User: The target is a cupin domain-containing protein from Alphaproteobacteria.

Target sequence: MFVALALAAAQTAVPADLDAVVAAPRNHVVLLENDEVRVLQVTVAPGETEAIHEHRWPSVIHIQSWQPAEDVRYAVRNGRMVELSRTALPAGAPPPAIWSPREEPHAITNKGSAPFRLFRVELKRPPR

Starting antibody Fv, numbered sequentially along each chain: VH: EVKLVESGGDLVKPGGSLKLSCAASGFTFSSHYMSWVRQTPDKRLEWVATITPDGDRKYYPDSVKGRFTISRDNAKNTLYLQMSSLKSEDTAMYYCARGSVTSYRTLDYWGQGTTVTVSS VL: DIELTQSPSSLTVTAGEKVTMSCKSSQSLDSADGSVKFLTWYQQKPGQPPKLLIYWASTRYSGVPDRFTGSGSGRDFTLTISSVQAEDLAVYYCQNNFNVHLTFGAGTKLELK

Model: Every structure and effect on binding discussed here comes from a computer prediction, not from a measurement.

User: What does VH P53L do in the first trial?

Model: It ranks higher than the start and becomes the running best. In CDR-H2, proline only grazes target E33 and K124, while leucine packs against E33 and N34, where a strand runs into a loop. Its longer reach probably fills that space better, even though VH S31, VL D30 and VL V36 each lose a contact.

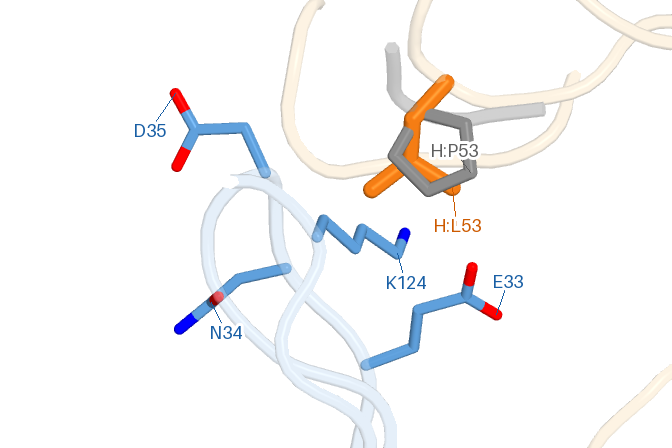
VH P53L near target E33, N34, D35 and K124, with the old side chain gray, the new one orange and target residues blue. Throughout, dashed lines are the polar contacts of just the one model drawn; some don't hold up in repeat predictions, and the text doesn't count them.

User: And VH R105I on top of that?

Model: The predicted effect is strongly negative, so arginine stays. In CDR-H3, R105 hydrogen-bonds to the backbone of target V21, in a helix. Isoleucine's side chain cannot make that bond, which may be why no reliable binding pose emerges.

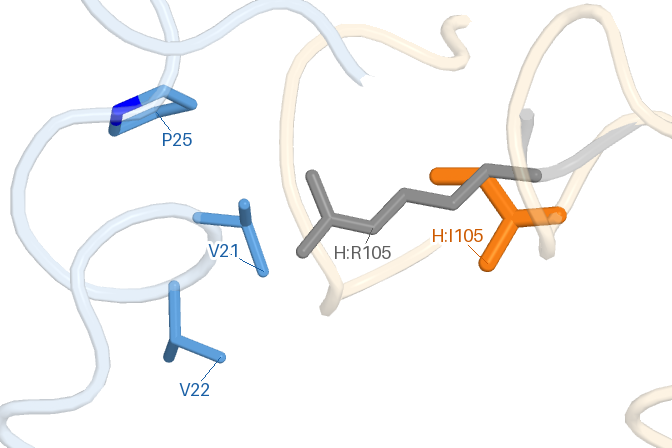
VH R105I, overlaid on the earlier design's pose, with target V21, V22 and P25.

User: How does VL F98L fare?

Model: This one ranks higher and is carried forward. Both side chains at this CDR-L3 position pack against target P25 and R26. With leucine, VL Q27 and the backbone of VL S28 gain hydrogen bonds to R26, while VL A32 stops packing against it. The smaller side chain may let CDR-L1 settle more favorably around that arginine.

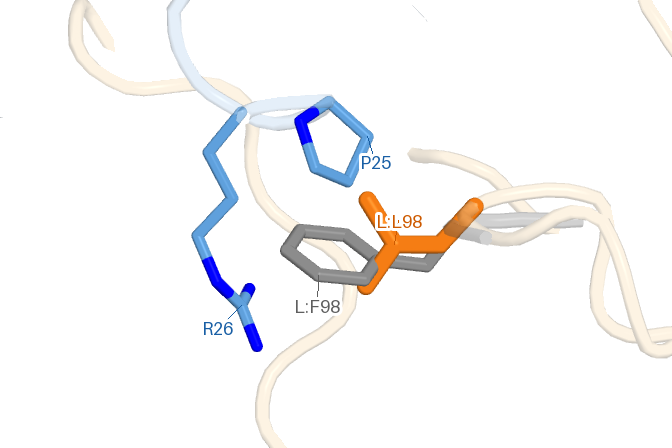
VL F98L beside target P25 and R26.

User: What about VH R105W?

Model: It ranks lower than the running best and is dropped. Tryptophan merely brushes target V21 and V22, and the bond to the V21 backbone disappears. New contacts from VH S31 to target N34 and from VH Y104 to target E33 do not compensate. Together with the isoleucine result, this suggests that arginine's long, flexible hydrogen-bond donor matters here.

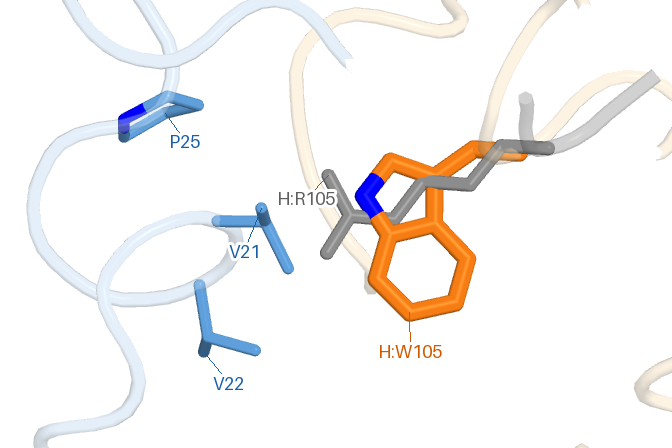
VH R105W with target V21, V22 and P25.

User: What happens with VH D56Y + VH Y104D + VL S28Y?

Model: The predicted effect is very negative, and none is kept. VH Y56 trades a salt bridge with target R56 for packing. In CDR-H3, VH Y104 rests on target V21 and V30, whereas aspartate keeps only V30 and brings a negative charge close to target E33. VL Y28 loses the backbone bond to target R26, and VL Q27 loses its bond too. Charge repulsion is a plausible cause, but the three changes cannot be separated.

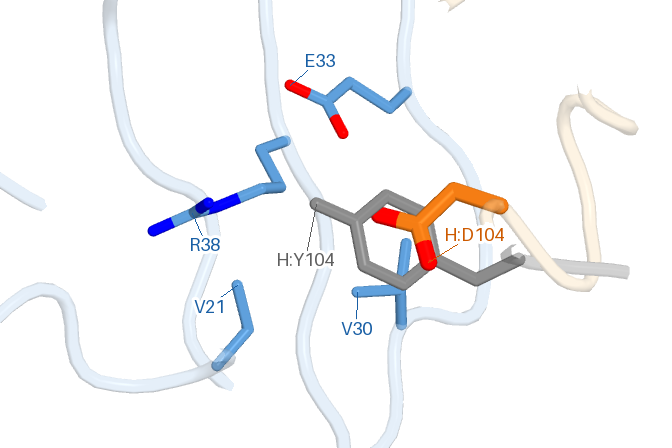
VH Y104D among target V21, V30, E33 and R38.

User: Next is VH L53K + VL S28L + VL F38I.

Model: That ranks far lower and is discarded. In the running best, VH L53 packs on target E33 and N34, the VL S28 backbone bonds to target R26, and VL F38 in CDR-L1 lightly touches target P25 and V29. The variant has no dependable pose, so there are no new contacts to show which change hurts.

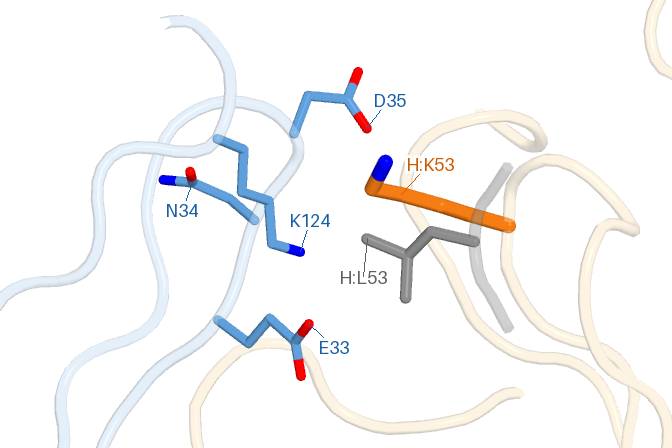
VH L53K with target E33, N34, D35 and K124.

User: And VH S30Y + VH L53K + VH R105L?

Model: Here the predicted effect is sharply negative, leaving the running best unchanged. VH S30, in CDR-H1, only skims target D35, but the other two changes replace the leucine against target E33 and N34 and the arginine bonded to target V21. The model cannot place this variant with confidence. Losing R105 could be enough, judging by the single changes there, though the other two may contribute.

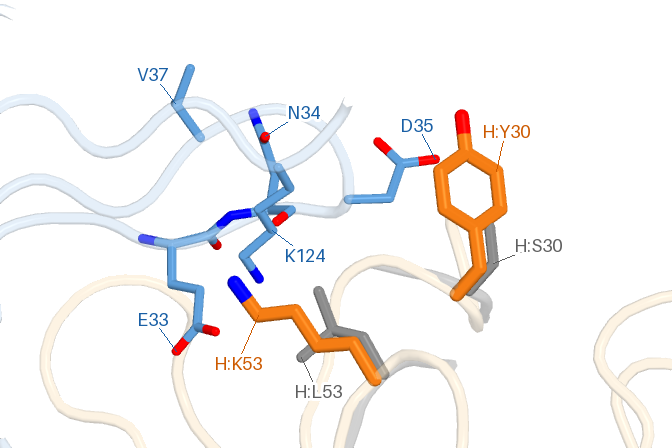
VH L53K and VH S30Y, superimposed on the earlier design's pose, with target E33, N34, D35, V37 and K124.

User: What does VL A32L do alone?

Model: It ranks much lower, so alanine remains. This CDR-L1 residue makes a backbone-to-backbone hydrogen bond with target R26 and packs on N27 and T43. Leucine keeps the bond and the T43 contact but exchanges N27 for R26 and E48, while neighboring VL D33 loses its hydrogen bond to T43. VH Y33 and VL F38 gain some packing, to no avail. The spot probably suits a small side chain that leaves the loop undisturbed.

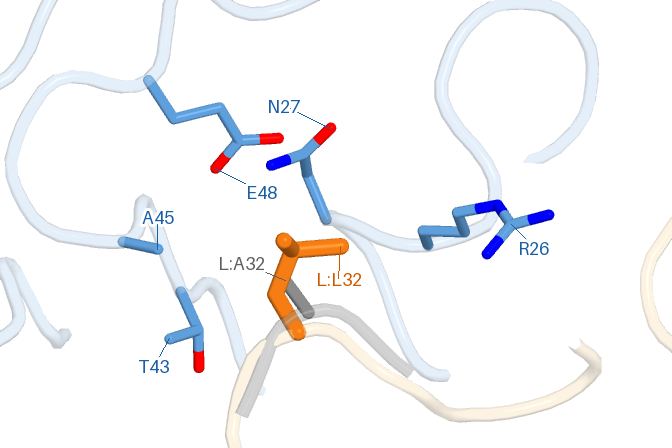
VL A32L among target R26, N27, T43, A45 and E48.

User: How about VH S31N + VH Y104D + VL D33Q?

Model: The combination ranks well below the running best and is set aside, with no trustworthy pose. VH S31 only grazes target E33 and N34, but VH Y104 covers two target valines, and VL D33 both hydrogen-bonds to target T43 and forms a salt bridge with target R117. Glutamine lacks the charge for that bridge, and aspartate lacks tyrosine's ring. Either loss could matter, but neither is isolated.

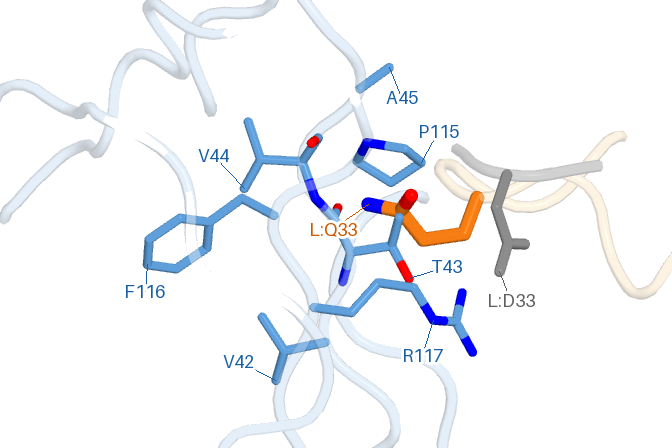
VL D33Q, placed on the earlier design's pose, with target V42, T43, V44, A45, P115, F116 and R117.

User: What comes of VH S31N + VL N99T + VL H101V?

Model: The predicted effect is positive, and all three join the running best. Where serine hardly reaches the target, VH N31 in CDR-H1 packs on target N34 and hydrogen-bonds to the backbone of D35. An amide suits such a polar loop. The two CDR-L3 positions have no stable target contact before or after. The new bond is the visible gain, but the VL changes could act through loop shape, so the credit belongs to the set.

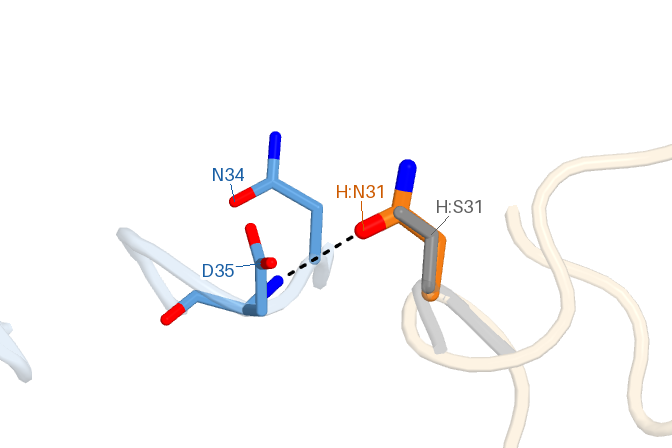
VH S31N beside target N34 and D35.

User: Does VL V36I make a difference?

Model: The predicted effect is about neutral, and valine is retained. Both residues at this CDR-L1 position just brush target V29, so the extra carbon apparently adds no useful packing.

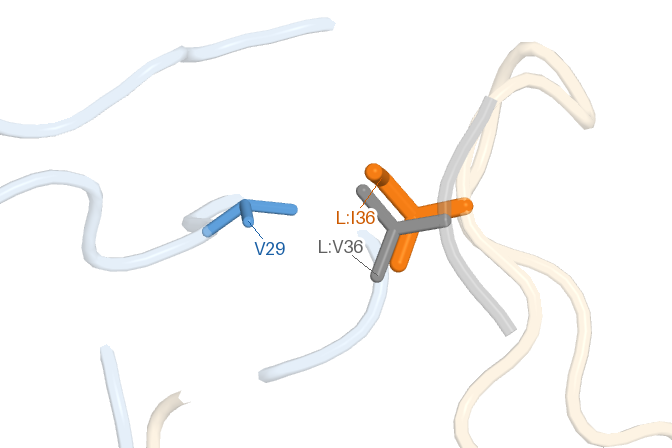
VL V36I near target V29.

User: And VL N97A?

Model: It ranks about level with the running best and is not adopted. Neither residue at this CDR-L3 position makes a lasting target contact. VL D33 loses its hydrogen bond to target T43, which suggests that losing this bond alone does not explain the large drop with VL A32L.

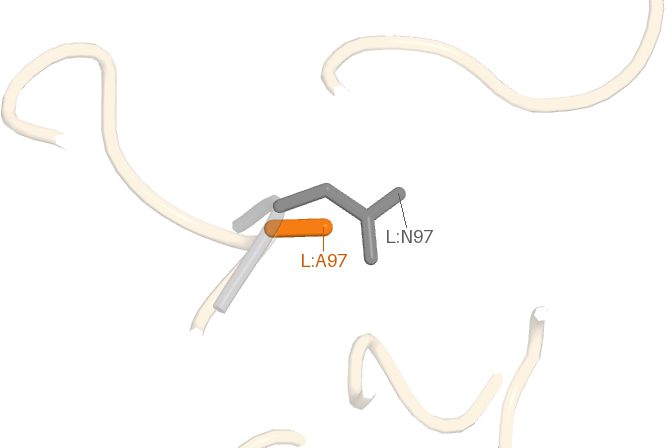
VL N97A, with no target residue close enough to be drawn.

User: What is the outcome of VH D56G?

Model: The ranking hardly moves, and aspartate stays. Glycine gives up the CDR-H2 salt bridge to target R56 and makes no steady contact in its place. The bridge therefore seems to contribute little to predicted binding, perhaps because water competes for both charges.

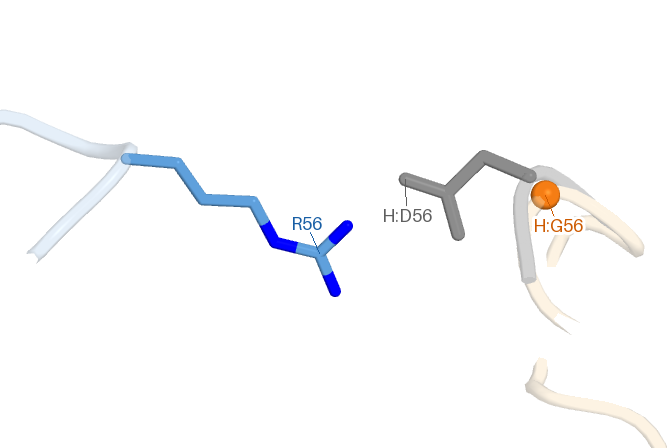
VH D56G with target R56.

User: How does VL F38L + VL L98F + VL T99D do?

Model: It ranks far lower and is not carried forward. VL L38 loses the light contact with target P25 and V29, the restored VL F98 still packs on P25 and R26, and VL D99, like threonine, has no regular contact. In CDR-L1, S28 and D30 lose their backbone bonds to target R26, and A32 shifts its packing from target N27 to R26. This partly reverses what VL F98L brought, although the other two changes may share the blame.

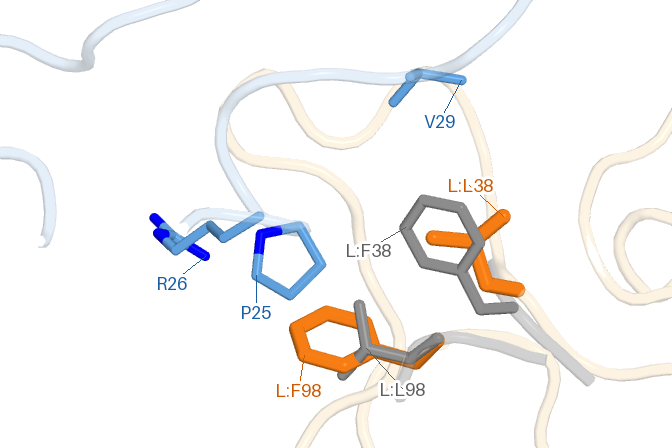
VL L98F and VL F38L with target P25, R26 and V29.

User: What about VL F38K by itself?

Model: Its predicted effect is strongly negative, so phenylalanine is kept. The ring only lightly touches target P25 and V29, yet with lysine no convincing pose is found. Those slight contacts do not explain so large a drop. The ring may support CDR-L1, or a charge may be poorly tolerated beside these nonpolar residues.

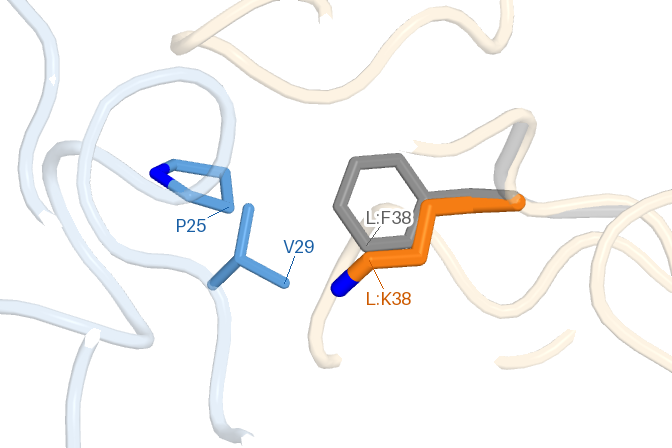
VL F38K, overlaid on the earlier design's pose, with target P25 and V29.

User: And VL S35T?

Model: It ranks about the same, and serine remains. Neither side chain at this CDR-L1 position engages the target consistently, so the added methyl group seems to have little to act on.

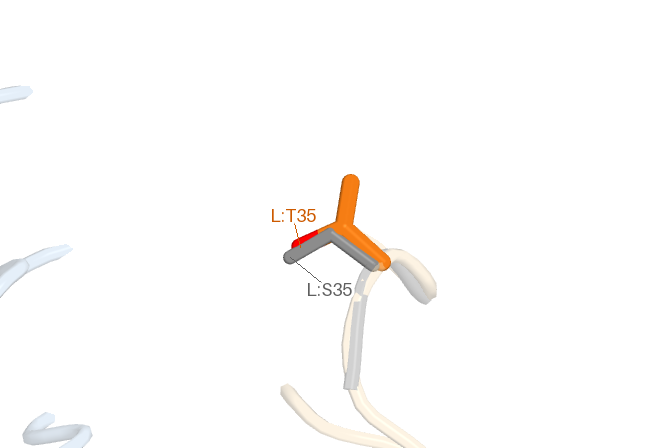
VL S35T, with no target residue near enough to show.

User: What does VH T102S + VL D30P + VL F38M give?

Model: A much lower ranking, so the running best stands. VH T102 in CDR-H3 only grazes target L31, VL D30 bonds through its backbone to target R26, and VL F38 sits lightly against target P25 and V29. The variant's pose is too uncertain to read. Proline restricts the backbone and has no amide hydrogen, so it could disrupt CDR-L1, but the loss of F38 is also a suspect.

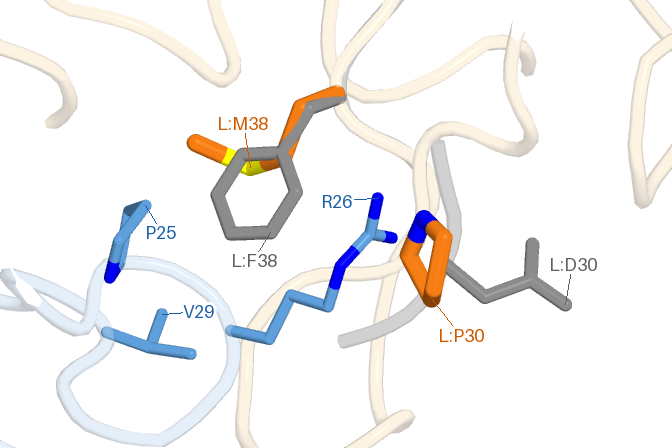
VL F38M and VL D30P, superimposed on the earlier design's pose, with target P25, R26 and V29.

User: Which design is best overall?

Model: The one carrying VH S31N + VH P53L + VL F98L + VL N99T + VL H101V. It ranks far higher than the start, and its predicted interface is moderately confident.

Its sequence: VH: EVKLVESGGDLVKPGGSLKLSCAASGFTFSNHYMSWVRQTPDKRLEWVATITLDGDRKYYPDSVKGRFTISRDNAKNTLYLQMSSLKSEDTAMYYCARGSVTSYRTLDYWGQGTTVTVSS VL: DIELTQSPSSLTVTAGEKVTMSCKSSQSLDSADGSVKFLTWYQQKPGQPPKLLIYWASTRYSGVPDRFTGSGSGRDFTLTISSVQAEDLAVYYCQNNLTVVLTFGAGTKLELK

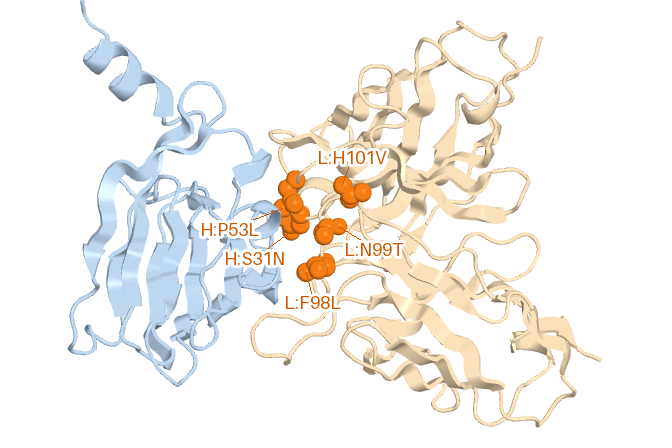
The whole final complex, with the target pale blue, the binder pale orange and side chains that differ from the start as orange spheres.

User: So what does this target want from a binder?

Model: Around target P25 and R26, the predictions favor leucine over phenylalanine at VL 98, and a CDR-L1 that bonds to R26 through the backbones of S28, D30 and A32. They favor a small side chain at VL 32 and keeping the ring at VL 38. VL D33 supplies an acid for target R117, though it is never changed alone.

At the target's V21 and V22 helix, they favor the hydrogen bond from VH R105, with packing from VH Y104, VH Y59 and VL V100. Along target E33 to D35, they favor leucine at VH 53 and, as part of a three-change set, asparagine at VH 31.

The tested changes at VH 56 and VL 35, 36 and 97 make little difference. The predictions argue against hydrophobic replacements for VH R105, leucine's bulk at VL 32 and lysine at VL 38. Aspartate at VH 104, lysine at VH 53 and proline at VL 30 also look best avoided, though that evidence comes only from combined changes.